Scientist: The target is a SapC family protein from Sphingomonadales, possibly a single domain of it.

Its sequence is: MADQLVALNSHEHRSLRLRQRHSEAAHFTEIMPSEFAGAAASCPILLAKSPETGAFYVGAMFGFKPGENLLSDHRDGAAPTYRTLDQQREGFYVSEDEIAIDPTCPRFSEYEGELLFDMDGRPATPLRHIRRVLTQLVTGKHESETFTATLLRLKLIEPIDISLNFDDGEKLVLQGLYTVSLDTVNELEDSAVLDLFRKGYLQLIYTMVGSLKHVSALAHIRNHRLSRAA

The starting binder is a nanobody: QVQLVESGGGLVQPGGSLRLSCVASGFTISRYDMNWFRQAPGKEREFVAGVSSVDGETYYADSVKGRFTVSRDDAKNTVYLQMNSLKPEDTGVYYCKRTLGVGQVDLWGQGTQVTVSS

Here is the predicted structure of the unmutated complex.
Amino acid sequence: MADQLVALNSHEHRSLRLRQRHSEAAHFTEIMPSEFAGAAASCPILLAKSPETGAFYVGAMFGFKPGENLLSDHRDGAAPTYRTLDQQREGFYVSEDEIAIDPTCPRFSEYEGELLFDMDGRPATPLRHIRRVLTQLVTGKHESETFTATLLRLKLIEPIDISLNFDDGEKLVLQGLYTVSLDTVNELEDSAVLDLFRKGYLQLIYTMVGSLKHVSALAHIRNHRLSRAA
Amino acid sequence: QVQLVESGGGLVQPGGSLRLSCVASGFTISRYDMNWFRQAPGKEREFVAGVSSVDGETYYADSVKGRFTVSRDDAKNTVYLQMNSLKPEDTGVYYCKRTLGVGQVDLWGQGTQVTVSS
Repeated sequence: MADQLVALNSHEHRSLRLRQRHSEAAHFTEIMPSEFAGAAASCPILLAKSPETGAFYVGAMFGFKPGENLLSDHRDGAAPTYRTLDQQREGFYVSEDEIAIDPTCPRFSEYEGELLFDMDGRPATPLRHIRRVLTQLVTGKHESETFTATLLRLKLIEPIDISLNFDDGEKLVLQGLYTVSLDTVNELEDSAVLDLFRKGYLQLIYTMVGSLKHVSALAHIRNHRLSRAA
Repeated sequence: QVQLVESGGGLVQPGGSLRLSCVASGFTISRYDMNWFRQAPGKEREFVAGVSSVDGETYYADSVKGRFTVSRDDAKNTVYLQMNSLKPEDTGVYYCKRTLGVGQVDLWGQGTQVTVSS
């Protein structure tokens, strides 16, 4: 694996700017617990297993297939699409409390956008924002692992198969996705329920389950795009 | 200077056992998920086993379940992989990895060779 990352440095990068452009989120993007409320406004929130390790993680669905994002188009007068922390940090990485960058990322420019450093070599507004985002990702990953470990220990995770039929005759079956069983939550002993409540995990659970109604909203958007293309 | 150093590899006959060690320096493993990967000649690296920092939960690739056991000893800053009932398909270089999240740079060890020869 070639390492293209370079340490961010106020001397070497004093002229480096950040454009106000972002890649679209992938069709299923990992989110941290702090993101659930924002993402749930427009996205289904589901669990999946890491293809690398098989560990559970939580993601927001933006589309049904790799390369598809059904929520990046504002032509329908919808509210702005939720931007994930992963999307916001694009091009920036943290290693051992230092920031590294991928210098090939198209967000970087010496001519366009806001400077990363001010005249004194201190972080400017865009870099301060990136620092907050990276901190939230680091902290959020631990919180996410604690949340999913709790769900697994209490046997609350259940598979969900999503079958969709579209106006062009295409049939999609989404597999490898999971949600929380509210029936199983309702059967927990009182002490386990209280523990979930005190940790704030019931709020996360209900946010995830309630967000599943957005699957049909995404399907509707996709059919609308198919009818326009015809 | 942050690093992971694997040891304990070697040549073993099918059905044999090996215990790999991964010693961390420059950081404390107690706060991190630690994983083992392996790479056979001409193939991509694949996940073998991992142990979570949260509650010590362990995860295994299907090909090694029941044969391999991962563990951690936070006092020695070391992760272990006990490999039993070894098969020729277990041959490869075994890597220790400190796994982090989105936007975080992973740390890899240099690897230790395991050869299972019939």

Where is the site?

Colleague: It spans a target strand around Y93 to S95, helical residues including L137, V138 and E145, and loop residues E52, T53 and E96. All structures and outcomes here are computed predictions rather than measurements. Numbering runs sequentially along each chain, without an antibody scheme.

Scientist: What's the binding outcome of K97D with R98Y, in the binder's CDR3?

Colleague: A large predicted reduction. Binder K97 and R98 form salt bridges with target E52 and E96, respectively, and the variant has no reliable pose. Losing both positive charges and putting an acid near E52 probably explains it, though the substitutions aren't separated.

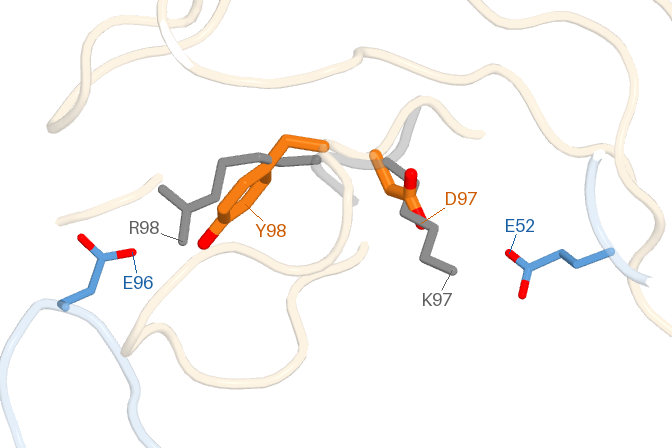
K97D and R98Y, overlaid on the earlier pose, with old side chains gray, new ones orange, and target E52 and E96 blue. Throughout, dashed lines are the polar contacts of just the one model drawn; only those that persist from model to model count as bonds in the text.

Scientist: Does Q104F, also in CDR3, weaken or strengthen the grip?

Colleague: It is predicted to weaken it. The glutamine rests against target V94 and V138. Those hydrophobic neighbours might seem to suit phenylalanine, but the variant can't be placed confidently, so the cause is unclear.

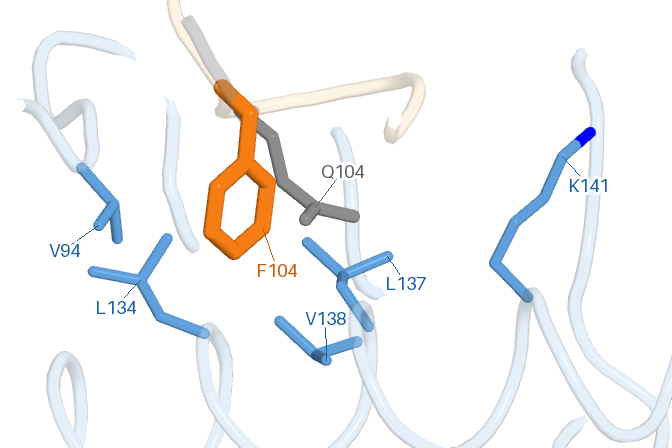
Q104F beside target V94, L137 and V138.

Scientist: Does V102W in that loop lose or gain affinity?

Colleague: It loses a great deal of predicted affinity. The valine fits against target E30, D86 and L137, whereas tryptophan gives no dependable pose. Its double ring may be too bulky there.

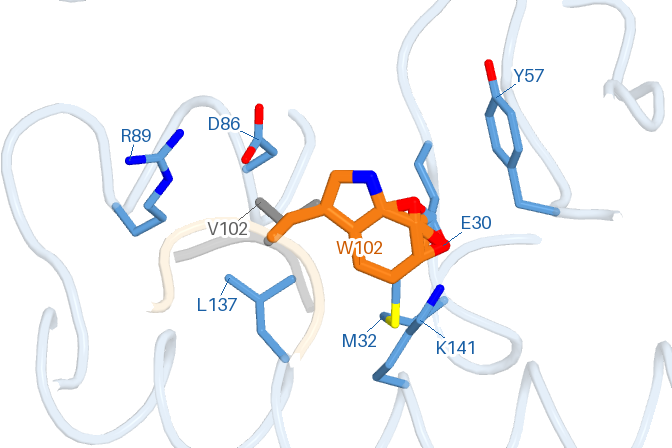
V102W among target E30, D86, R89 and L137.

Scientist: What would you anticipate from V54A in CDR2 with G101N in CDR3?

Colleague: A steep decline in modelled binding, with no settled pose. Binder V54 lies against target E145, T146 and A149, while G101 only grazes target K141. Either lost packing or lost glycine flexibility could be responsible.

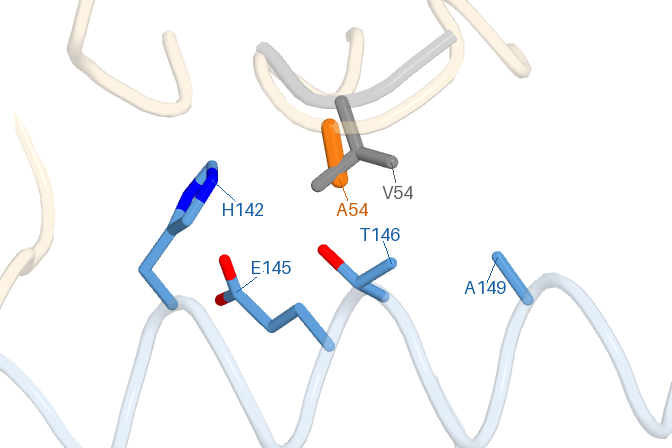
V54A, overlaid on the earlier pose, near target E145, T146 and A149.

Scientist: How does V54I change affinity?

Colleague: It probably leaves predicted affinity unchanged. Isoleucine still meets target E145 and T146, though no longer A149, so the extra carbon seems to buy nothing. The starting sequence remains the working design.

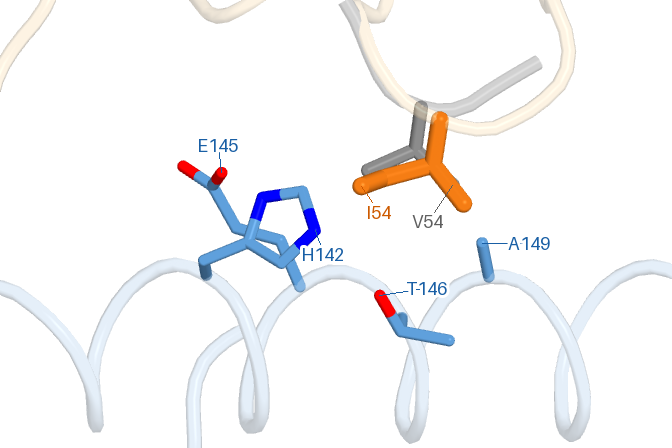
V54I beside target H142, E145, T146 and A149.

Scientist: What's the outcome of Q104R?

Colleague: A large reduction in computed binding. Glutamine's packing against target V94 and V138 gives way to an uncertain pose. A long, charged side chain may suit that hydrophobic patch poorly, but phenylalanine also hurts, so shape may matter too.

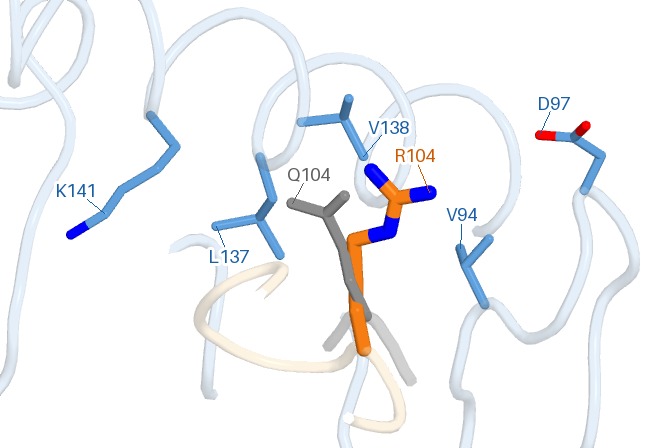
Q104R near target V94, V138 and K141.

Scientist: Does D33N, in CDR1, weaken or strengthen the grip?

Colleague: It strengthens the predicted grip. The aspartate sits close to another negative charge, target E145. Asparagine is similar in size but neutral, and hydrogen-bonds to that glutamate, apparently turning repulsion into attraction. D33N enters the working design.

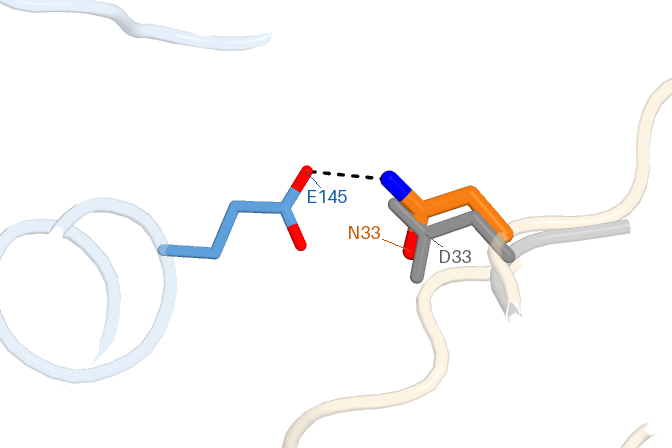
D33N beside target E145.

Scientist: Does D55T in CDR2 lose or gain affinity against that design?

Colleague: It loses predicted affinity. Both aspartate and threonine only brush target A149, so the contacts don't explain the loss.

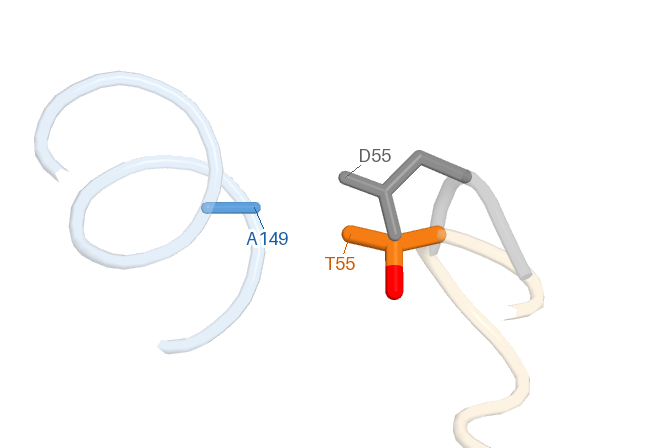
D55T near target A149.

Scientist: What would you expect from V105Q in CDR3?

Colleague: A decline in predicted binding. Valine makes a backbone hydrogen bond with target V94 and leans on S95. Glutamine keeps both and also reaches target L5, so added contact is no guarantee of benefit. Valine's preference for a strand conformation may matter.

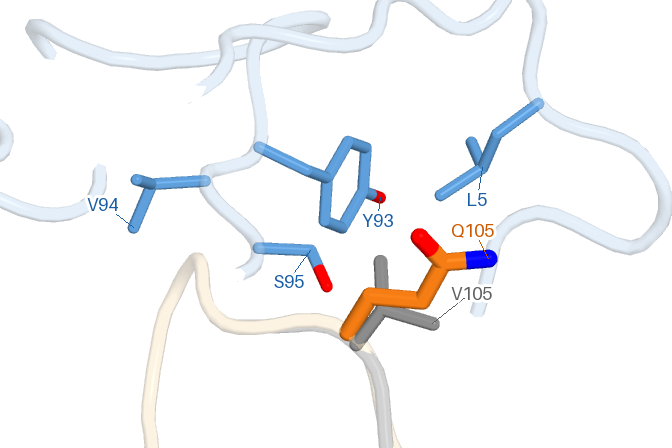
V105Q with target L5, V94 and S95.

Scientist: How does N33S with Q104F change affinity?

Colleague: It probably lowers it, by the prediction. Serine hardly reaches target E145, and the hydrogen bond disappears. Phenylalanine keeps glutamine's contacts with target V94 and V138, but binder V102 loses target E30 and L137. Either substitution could contribute.

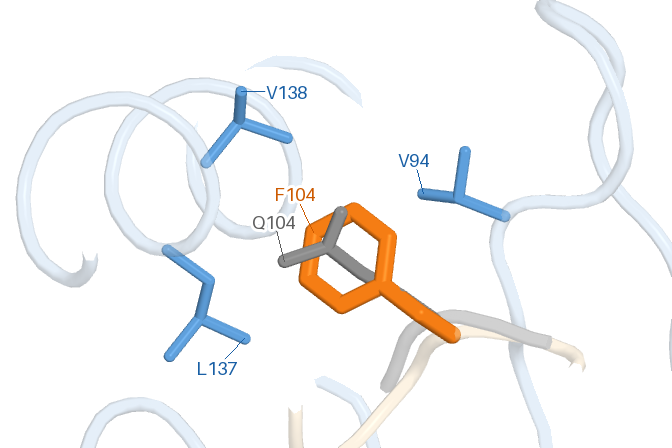
Q104F with target V94, L137 and V138.

Scientist: What's the outcome of E57Y in CDR2 with V105T?

Colleague: A large predicted reduction, leaving no trustworthy pose. Binder E57 only skims target L152, while V105 pairs with the target strand. Threonine keeps valine's shape but adds a hydroxyl, which may be unwelcome, although the bulky tyrosine could also be the cause.

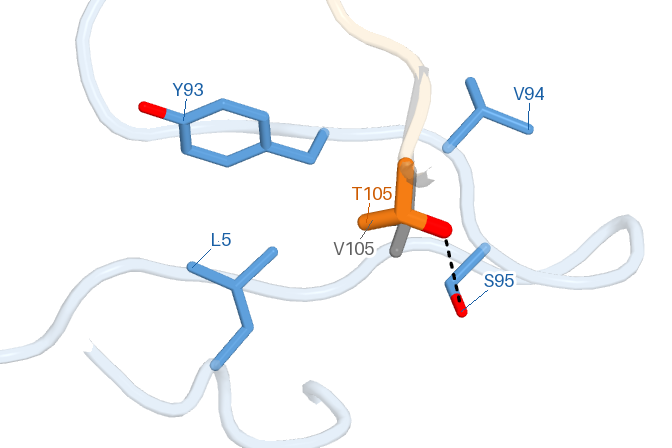
V105T near target L5, V94 and S95.

Scientist: Does S52Q in CDR2 with G103P in CDR3 weaken or strengthen the grip?

Colleague: The pair strengthens the modelled grip. Binder S52 has no steady partner, whereas glutamine reaches target A55. Proline keeps glycine's backbone hydrogen bond with target V94 and adds packing against L134 and L137. Elsewhere, binder N35 and T99 gain target T53 and binder F47 gains target G54, while V102 loses target E30, D86 and L137.

Proline may stiffen the loop while covering hydrophobic surface, but neither substitution can take sole credit. Both join the working design.

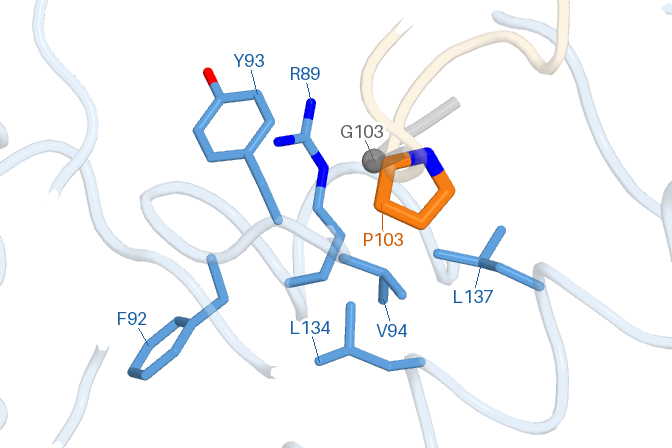
G103P among target Y93, V94, L134 and L137.

Scientist: Does N33H lose or gain affinity from there?

Colleague: It loses computed affinity. Histidine still hydrogen-bonds to target E145 and also presses against it, but binder Q52 loses target A55. The larger ring may disturb its neighbours.

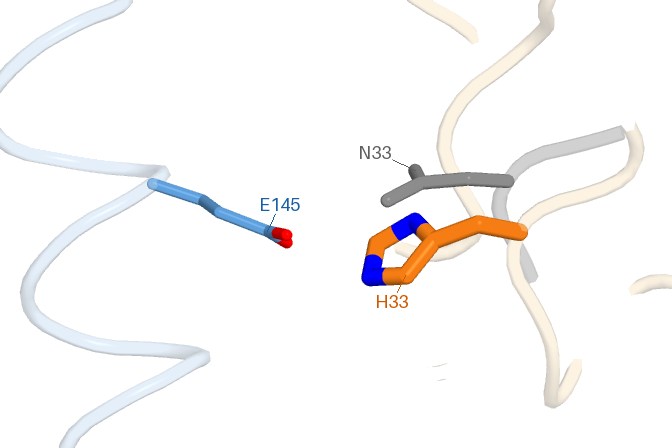
N33H beside target E145.

Scientist: What would you anticipate from Q52I with Q104R?

Colleague: A sharp predicted decline. Binder Q52 touches target A55 and binder Q104 touches target V138, and with both replaced the placement becomes unreliable. Q104R is a plausible cause, given its earlier effect alone, but Q52I's share is unknown.

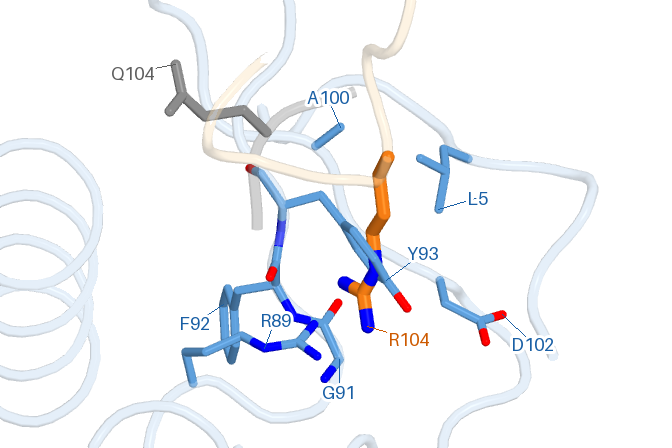
Q104R, overlaid on the earlier pose, with target R89, F92 and Y93.

Scientist: How does V105A change affinity?

Colleague: It is expected to lower it greatly. Valine packs against target S95 and bonds to the V94 backbone, while alanine yields no convincing pose. Alanine could make the same backbone bond, so side-chain bulk probably helps hold that pairing.

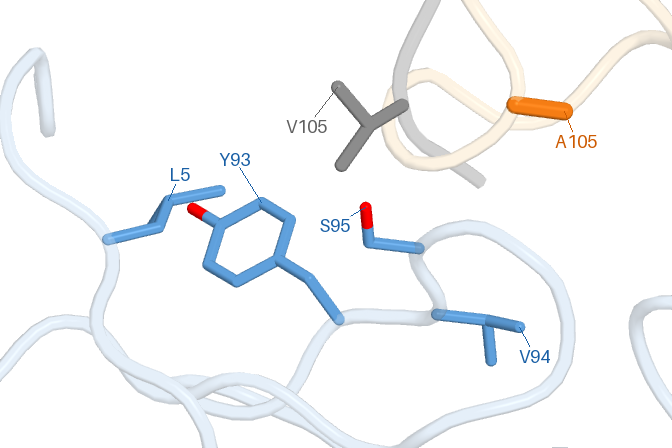
V105A, overlaid on the earlier pose, near target L5, V94 and S95.

Scientist: What's the outcome of D55T on the current working design?

Colleague: An improvement in predicted binding. Where aspartate scarcely meets target A149, threonine now packs against T146 and A149, and the pose shifts. Binder Q52 trades target A55 for E145, V54 gains target H142, and L100 gains target V138. Binder N35 and F47 let go of target T53 and G54, respectively.

The same substitution hurts before S52Q and G103P are present, so its value appears to depend on one or both. D55T is carried forward.

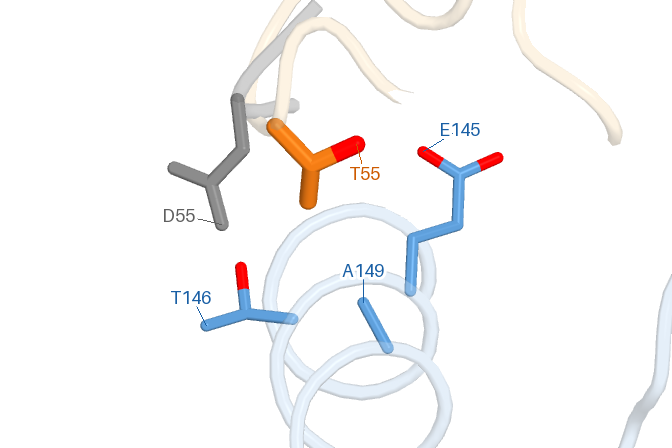
D55T, with the old binder overlaid on the new pose, beside target E145, T146 and A149.

Scientist: Does V54L weaken or strengthen the grip?

Colleague: Neither, the predicted grip is essentially unchanged. Leucine rests on target H142, as valine does. Binder S53 gains a hydrogen bond to target E145 and L100 moves from target V138 to K141 and H142, but V102 loses target L137 and V138. These changes may cancel out, and valine stays.

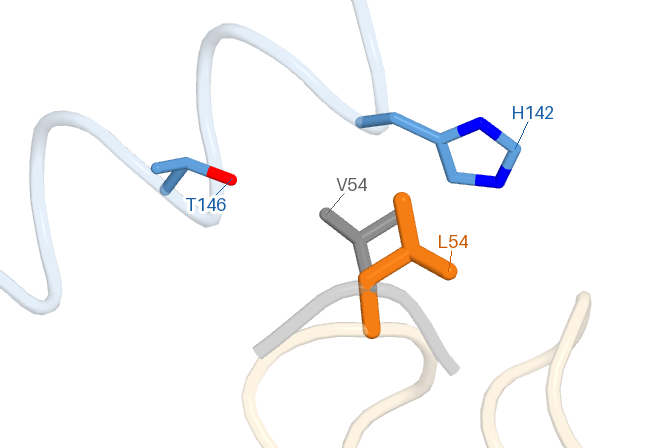
V54L beside target H142 and T146.

Scientist: Which design is best overall?

Colleague: The one carrying D33N, S52Q, D55T and G103P. It is predicted to bind far better than the start, with a confidently modelled interface.

Its sequence is: QVQLVESGGGLVQPGGSLRLSCVASGFTISRYNMNWFRQAPGKEREFVAGVQSVTGETYYADSVKGRFTVSRDDAKNTVYLQMNSLKPEDTGVYYCKRTLGVPQVDLWGQGTQVTVSS

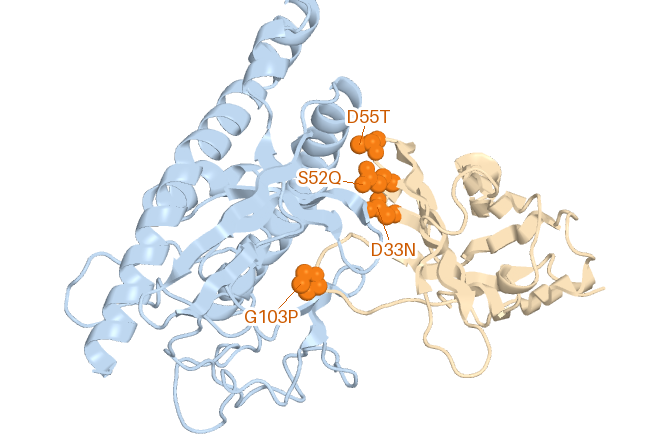
The whole final complex, with the target pale blue, the binder pale orange, and side chains that differ from the start as orange spheres.

Scientist: What does this target want from a binder?

Colleague: The predictions favor a CDR3 that pairs with the backbone of target V94 through binder P103 and V105, with glutamine between them and a compact V102 against target L137, V138 and K141. They favor keeping positive K97 and R98 opposite target E52 and E96, while framework F37 and F47 rest against the target's E52 loop.

Along the target helix, they favor a small, neutral hydrogen-bond donor, binder N33, facing target E145. Binder position 54 accepts valine, isoleucine or leucine, and T55 helps once Q52 and P103 are present. They argue against tryptophan at binder position 102, phenylalanine or arginine at 104, alanine or glutamine at 105, and aspartate or histidine at 33.